# Substitutions in a minibinder against an actinomycete MarR-type protein

The target was an HTH marR-type domain-containing protein from Actinomycetes.

Target sequence: MHPAPSIAASLGVIVSRGFRTGLYRELTADVAEGLSEATYPVISALERANEPVSAAALAPVVGLDRSVVSRRAAALIDAGLVTSTPGHDDRRQALLALTAAGARAVEETRRRLDAAVARQLQGWSSSEQEQFASLLARFTATPLGEAG

Starting binder: SLKEAIKQVLEFVEKLKEYVKNNPNATLDEYKKYLKDLAKNYSSDYEDKVDIFFKEVEFMYKKRGGKLDIQKEMKDFPVEFANDFLQEYQFFLN

Predicted starting complex, target first:
């Protein structure tokens, strides 16, 4: 058996919108008002950016249109999880950053993700878990689908 | 087929755009009902996307005391819908 078709099928499951939406719903359930499967991609990207950034800068990172990112950010601002300040060089370009509440909310979603992964790995040997982590990190070191 | 899936997304988006254009005074509940009913003719993924959108819009509507520009939000939705589905499909084509 050739492993590439099998691996590609598994990737299809993980990247599917249904899988991602279900996962994000579990990660965000009852964590904070305004945090949901819809706003999670934006707030998690802000946490990874670790600096104030515009919706335009976030859009390619989250794979959403700029107007969608702006709407999701507005909901997060309304919820007190994100703050907006005018850009230094362009006052029309709002810069987005996490509030303390937003940072705590993302931290909780990260703990839930770690727990979900740990549950998925129950029954695996220590060797299998270490191998999977190492091989997956190597696999994702180069973005899949990049023009080669 | 992936081509049929792309065709369905574009069809849904066109029906969505037409409804919004023809119903500028519809309430949030009226938009929600129409789109949820429309999505049932397609797939659970469409229904989920509609549900996610309205969950966000309803939250903002409540948080702002009913002072949300519903027409603006409904005009933005076709772009969001198309972007989410078509980018995923294009990823698999490469």
């Amino acid at each position: 058996m050739h492993p590439a078709p099998s691996i590609a099928a598994s990737l299809g499951v993980i990247v599917s919108r249904g899988f991602r939406t279900g996962l994000y719903r579990e990660l965000t359930a009852d964590v904070a008002e305004g945090l949901s499967e819809a706003t999670y991609p934006v707030i998690s990207a802000l946490e990874r950016a670790n600096e104030p950034v515009s919706a335009a800068a976030l859009a390619p990172v989250v794979g959403l249109d700029r107007s969608v990112v702006s709407r999701r950010a507005a909901a997060l601002i309304d919820a007190g999880l994100v703050t907006s300040t005018p850009g230094h060089d362009d006052r029309r370009q709002a810069l987005l950053a996490l509030t303390a509440a937003g940072a705590r909310a993302v931290e909780e979603t990260r703990r839930r993700l770690d727990a979900a992964v740990a549950r998925q790995l129950q029954g695996w040997s220590s060797s299998e878990q270490e191998q999977f982590a190492s091989l997956l990190a190597r696999f994702t070191a180069t973005p899949l689908g990049e023009a080669g | 087929s992936l081509k049929e899936a792309i065709k369905q997304v574009l069809e849904f988006v066109e029906k969505l755009k037409e409804y919004v254009k023809n119903n500028p005074n519809a309430t949030l509940d009226e938009y929600k009902k129409y789109l949820k009913d429309l999505a049932k003719n397609y797939s659970s993924d469409y229904e989920d996307k509609v549900d996610i959108f309205f969950k966000e819009v309803e939250f903002m509507y409540k948080k702002r005391g009913g002072k949300l520009d519903i027409q603006k939000e409904m005009k933005d939705f076709p772009v969001e819908f198309a972007n989410d589905f078509l980018q995923e499909y294009q990823f698999f084509l490469n």

All structures and binding outcomes here were estimated by computation, and none was measured.

## Round 1: Ile52Met and Asp84Gln

Binder Ile52, in helix 3, lay against target Glu37 and Ala38, while Asp84, in helix 4, formed a salt bridge with target Arg17. It was Ile52Met with Asp84Gln that was evaluated, and the result was predicted to bind more tightly than the start, becoming the running best.

The binder shifted, with Met52 touching target Thr21 and Ala38. Gln84 met target Leu64 and hydrogen-bonded to the backbone of Gly63 and Asp65. Anchoring that loop may have helped, but neither substitution was tested alone.

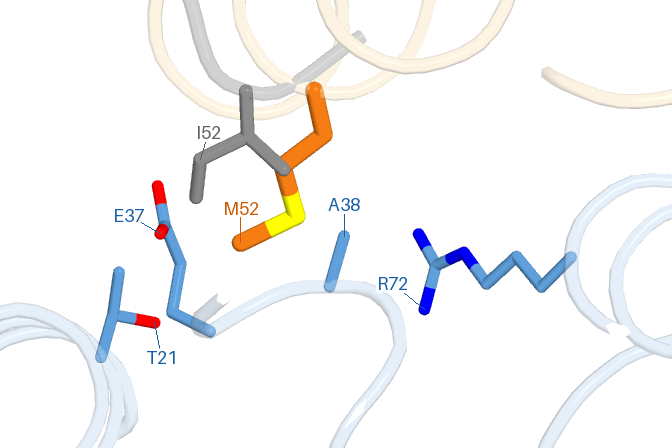
Ile52Met near target Thr21, Glu37, Ala38 and Arg72, with the old side chain gray, the new one orange and target residues blue. Here and below, any dashes link polar atoms that lie close in one sampled model; some don't hold up in repeat predictions, and the text doesn't count them.

## Round 2: Phe59Glu

Binder Phe59, in helix 3, covered target Glu33, Gly34, Ala75, Asp78 and Ala79. The predicted binding outlook for Phe59Glu was strongly negative, and it was dropped.

The variant could not be placed reliably. Presumably the patch had lost its hydrophobic cover and gained a carboxylate between acidic neighbors.

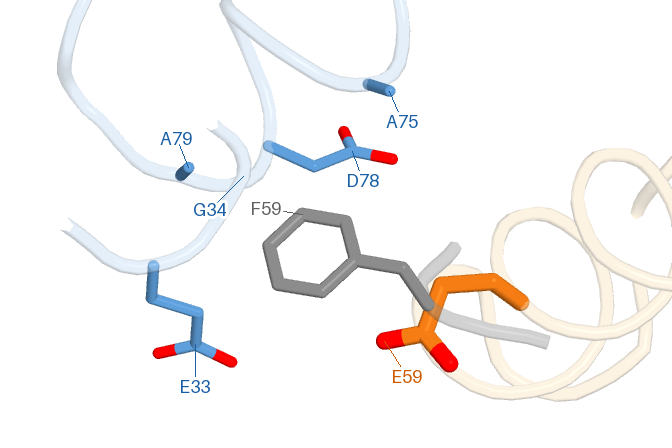
Phe59Glu with target Glu33, Gly34, Ala75, Asp78 and Ala79.

## Round 3: Lys49Glu

Binder Lys49, in helix 3, sat close to the similarly charged target Arg17. When Lys49Glu was introduced, predicted binding improved greatly, giving a new running best.

Glu49 bridged target Arg17 and Arg72, so repulsion had probably become attraction. Binder Asp45 lost its salt bridge to Arg17, but Asp48 gained one to target Arg25.

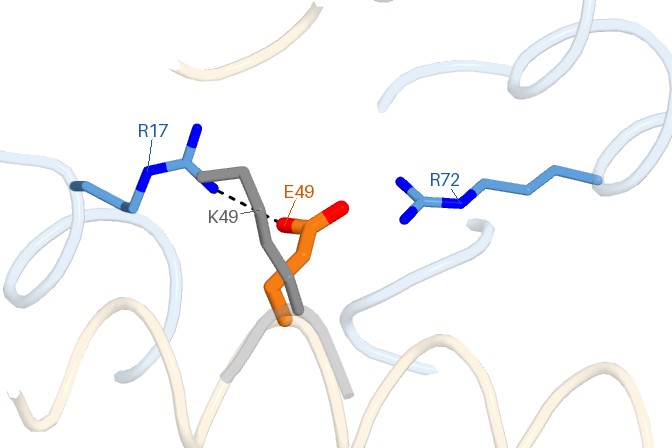
Lys49Glu with target Arg17 and Arg72.

## Round 4: Glu56Lys

Binder Glu56, in helix 3, rested against target Ala38 and Arg72. Consider Glu56Lys, which worsened predicted binding severely and was discarded.

No dependable complex emerged. A long, positive side chain was probably unwelcome beside target Arg71 and Arg72.

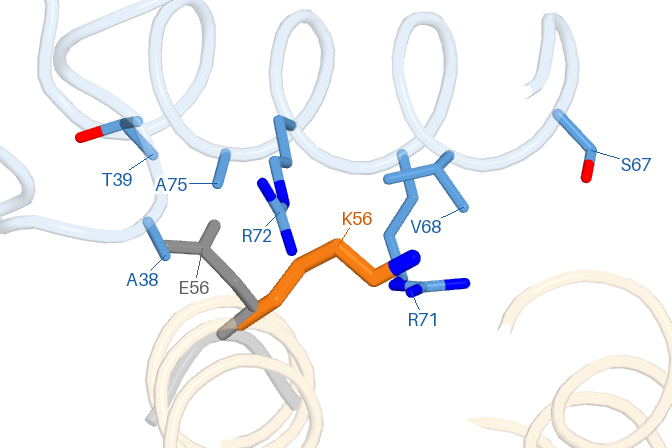
Glu56Lys laid onto the earlier pose, near target Ala38, Arg71 and Arg72.

## Round 5: Glu56Trp

The running best still had Glu56 against target Ala38 and Arg72. It was through Glu56Trp that the binder was next modified, and its predicted affinity fell sharply, so Glu56 stayed.

Trp56 touched target Arg71 and Arg72, but binder Phe53 and Met60 lost contact with Arg71, and Lys63 lost its bridge to target Glu33. The indole seemed too bulky for its neighbors to stay seated.

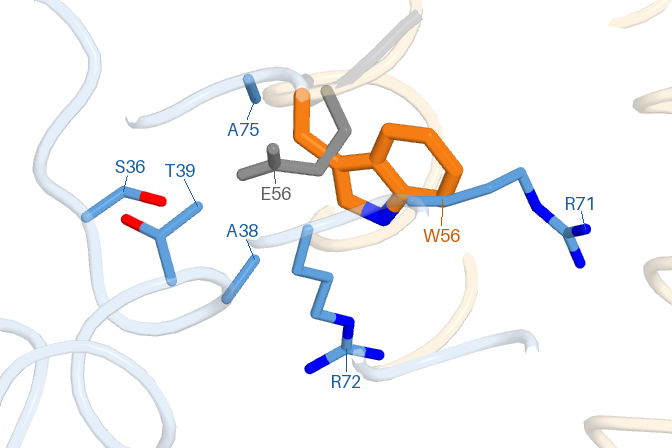
Glu56Trp near target Ala38, Arg71, Arg72 and Ala75.

## Round 6: Glu56Val

Glu56Val replaced the same glutamate beside target Ala38 and Arg72. The resulting binder was predicted to be tighter than the running best and took its place.

Val56 lay against target Arg71. Given the lysine and tryptophan results, the site probably suited a compact, nonpolar group that could meet the arginine's aliphatic stem without crowding it.

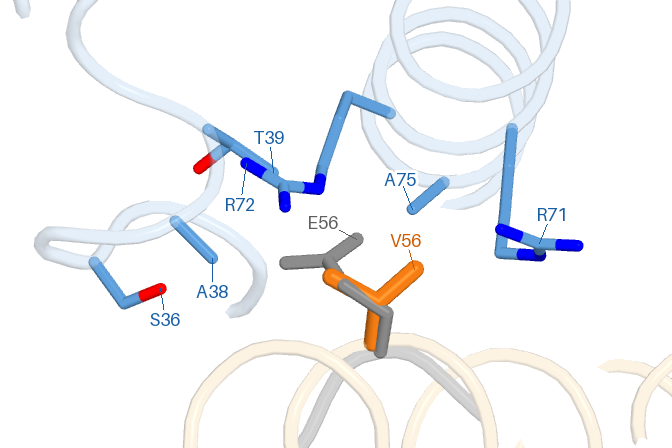
Glu56Val near target Ala38, Arg71, Arg72 and Ala75.

## Round 7: Met52Glu and Lys55Glu

In helix 3, binder Met52 touched target Glu37 and Ala38, while Lys55 paired with Glu37 despite lying near target Arg25. For Met52Glu with Lys55Glu, the computed outlook was negative, and neither was kept.

Glu52 touched only Ala38, and Glu55 faced Glu37 with like charge. The bridges from binder Asp48 to target Arg25 and from Glu49 to target Arg72 also disappeared. Repulsion near Glu37 was a plausible cause, though the substitutions were not separated.

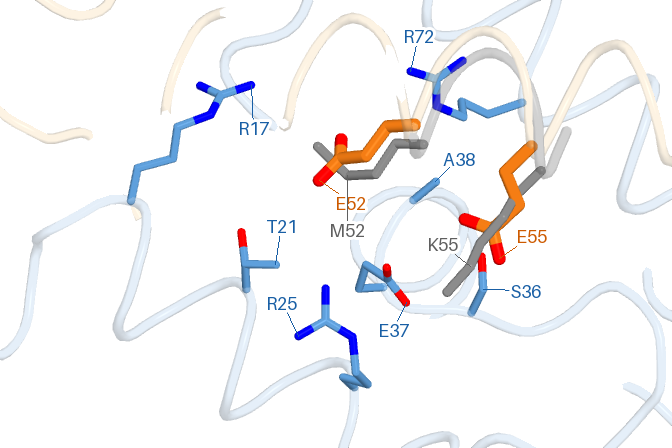
Met52Glu and Lys55Glu near target Arg25, Glu37 and Ala38.

## Round 8: Val57Leu

Binder Val57, in helix 3, only grazed target Arg71. With Val57Leu introduced, predicted binding stayed about the same, and valine was retained.

Leu57 was equally peripheral, which probably explained the indifference, although binder Lys55 lost its close fit against target Glu37.

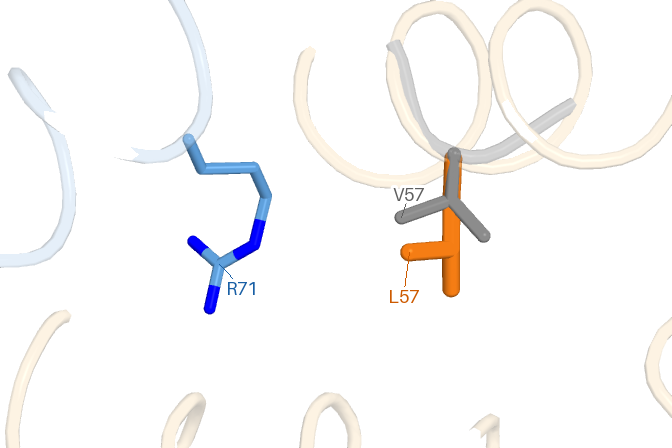
Val57Leu with target Arg71.

## Round 9: Phe59Lys and Phe85Gln

Binder Phe59 spanned the target patch around Gly34 and Ala75, and Phe85, in helix 4, leaned on target Arg17. Consider Phe59Lys with Phe85Gln, which lowered predicted affinity and was set aside.

Lys59 reached only target Glu33, while Gln85 hydrogen-bonded to Arg17. Binder Glu49 and Lys63 lost their bridges to target Arg72 and Glu33, respectively. Uncovering the patch may have mattered, as in round 2, but Gln85 could have contributed.

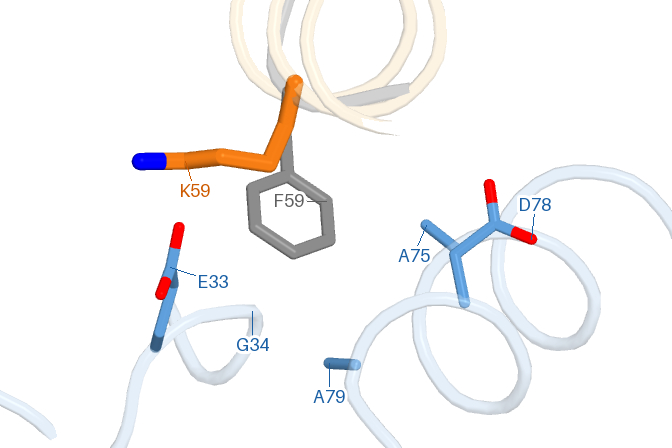
Phe59Lys with target Glu33, Gly34, Ala75, Asp78 and Ala79.

## Round 10: Glu73Asp

Binder Glu73, in helix 4, formed a salt bridge with target Arg71. Through Glu73Asp the side chain was shortened, and predicted affinity dropped steeply, leaving the running best unchanged.

The model found no convincing placement. Aspartate may have fallen short of Arg71, although that alone hardly explained so large an effect.

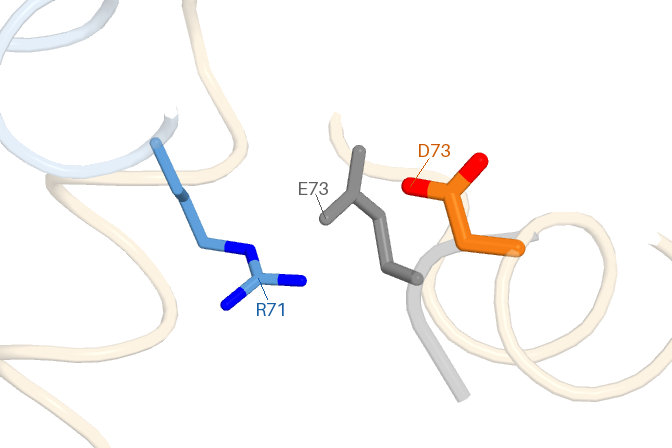
Glu73Asp laid onto the earlier pose, with target Arg71.

## Round 11: Glu49Arg and Val56Ile

Binder Glu49 bridged target Arg17 and Arg72, and Val56 touched target Arg71. It was Glu49Arg with Val56Ile that was evaluated, and this binder, predicted to be looser than the running best, was not kept.

Ile56 reached target Ala38, Arg71, Arg72 and Ala75. Arg49, however, restored positive charge beside Arg17, and binder Asp48 lost its hold on target Thr21 and Arg25. Round 3 made the charge the likelier cause, leaving isoleucine's own effect unknown.

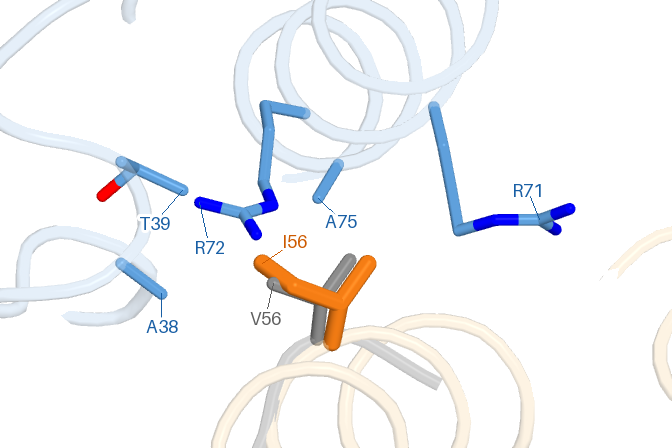
Val56Ile with target Ala38, Thr39, Arg71, Arg72 and Ala75.

## Round 12: Glu88Gln

Binder Glu88, in helix 4, made a salt bridge with target Arg17. The predicted outlook for Glu88Gln was neutral, and glutamate stayed.

Gln88 hydrogen-bonded to the same arginine, suggesting that a polar partner of this size sufficed without the charge.

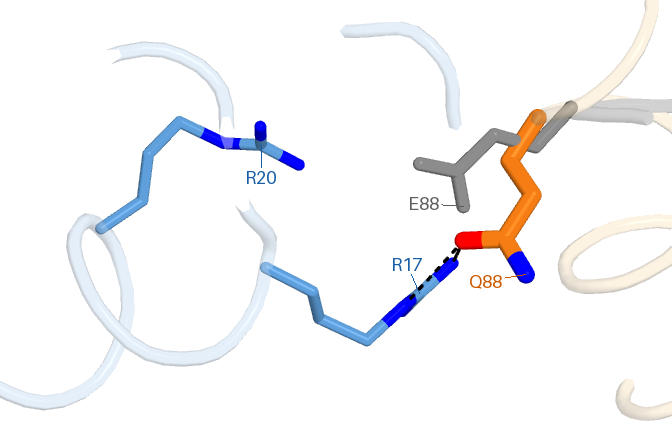
Glu88Gln with target Arg17 and Arg20.

## Round 13: Phe59Ile

Binder Phe59 still lay across the target's Glu33–Gly34 loop and the helix bearing Ala75, Asp78 and Ala79. When Phe59Ile was introduced, modelled binding weakened greatly, and it was rejected.

Ile59 made no lasting target contact. The binder moved, separating Met60 from target Ala74 and Glu80 from target Ser67. Hydrophobicity alone was apparently insufficient, and the ring's broad, flat shape probably mattered.

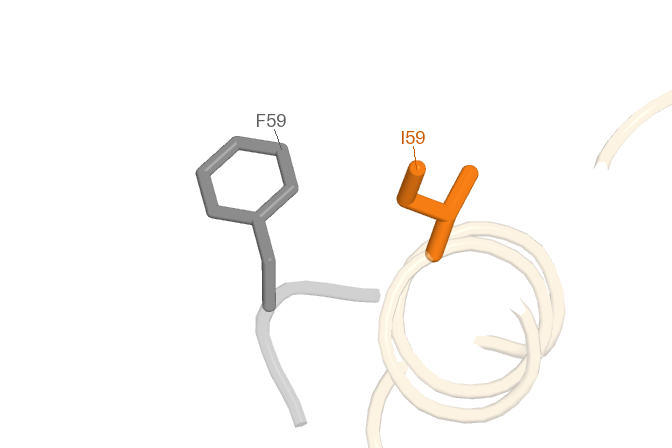
Phe59Ile with the old binder laid onto the new pose, and no target residue close enough to draw.

## Round 14: Glu88Tyr

Binder Glu88 remained paired with target Arg17. Consider Glu88Tyr, which greatly reduced predicted affinity and went no further.

Tyr88 found no stable partner, and in the shifted complex binder Asn83 and Gln84 lost contacts with the target's Leu64–Asp65 loop. Since glutamine was tolerated, the ring's bulk or shape was a likelier problem than the missing charge.

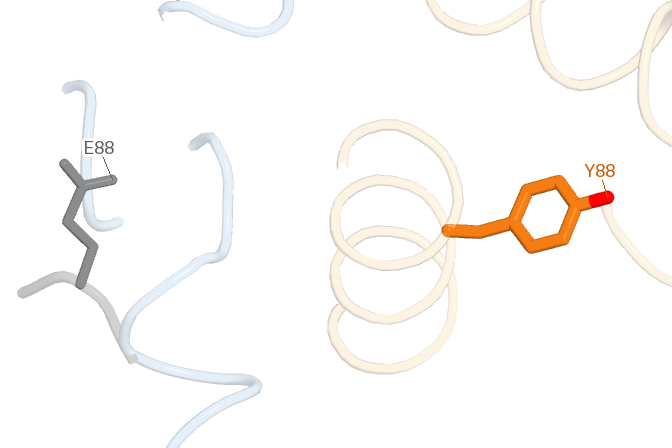
Glu88Tyr with the old binder laid onto the new pose, and no target residue close enough to draw.

## Round 15: Val57Ala and Arg64Ile

In helix 3, binder Val57 brushed target Arg71, and Arg64 formed a salt bridge with target Asp78. It was through Val57Ala and Arg64Ile that the binder was modified, and its computed affinity plunged, so both were dropped.

No trustworthy arrangement was found. Losing the Asp78 bridge was a plausible cause, but alanine might also have loosened the binder's own packing.

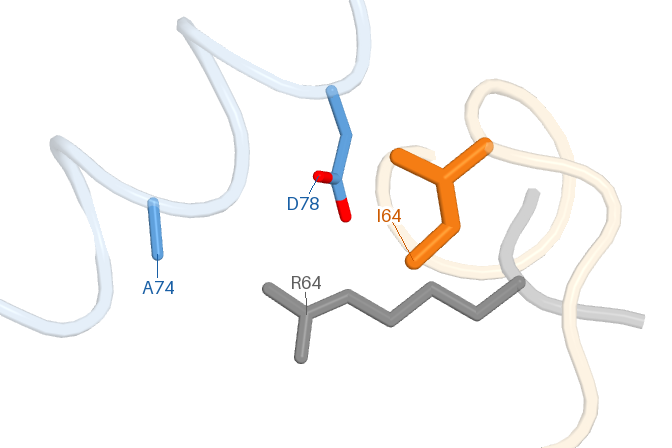
Arg64Ile laid onto the earlier pose, with target Ala74 and Asp78.

## Round 16: Glu80Met and Phe85Asp

In helix 4, binder Glu80 hydrogen-bonded to target Ser67, touched Val68 and bridged Arg71, while Phe85 rested on target Arg17. Glu80Met with Phe85Asp gave a binder predicted to be looser than the running best, and neither was adopted.

Met80 still touched Ser67 and Val68 but lacked the polar bonds, and binder Phe53 and Val56 left Arg71. New bridges from Asp85 to Arg17 and from binder Asp76 to Arg71 apparently did not compensate. Neither substitution could be blamed individually.

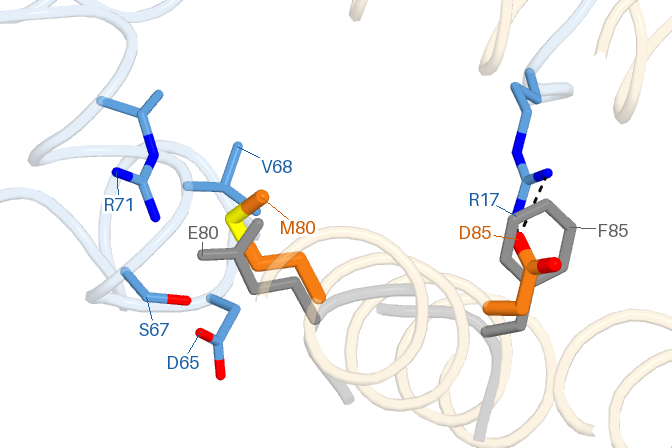
Glu80Met and Phe85Asp with target Arg17, Asp65, Ser67, Val68 and Arg71.

## What this target wants from a binder

The overall best came from round 6 and carried Lys49Glu, Ile52Met, Glu56Val and Asp84Gln. It had a confidently modelled interface and was predicted to bind far better than the start.

Final binder: SLKEAIKQVLEFVEKLKEYVKNNPNATLDEYKKYLKDLAKNYSSDYEDEVDMFFKVVEFMYKKRGGKLDIQKEMKDFPVEFANQFLQEYQFFLN

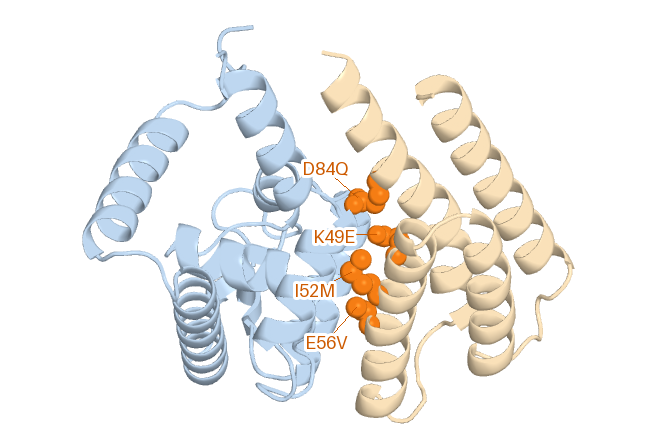
The final complex, with the target pale blue, the binder pale orange and side chains that differ from the start as orange spheres.

The predictions favored acidic partners for the target's arginines, notably binder Glu49 between Arg17 and Arg72, and Glu73, with its full length, at Arg71. They also favored Phe59 over the target's Gly34–Ala75 patch and a compact valine at binder position 56. Position 88 accepted glutamate or glutamine, and position 57 valine or leucine.

Paired substitutions gave less certain support to binder Met52 and Lys55 near target Glu37, Arg64 at target Asp78, Glu80 at target Ser67 and Arg71, Gln84 along the target's Leu64–Asp65 loop, and Phe85 against target Arg17.

The predictions disfavored positive charge at binder positions 49 and 56, large aromatics at 56 and 88, and trading the ring at 59 for a charged or branched side chain.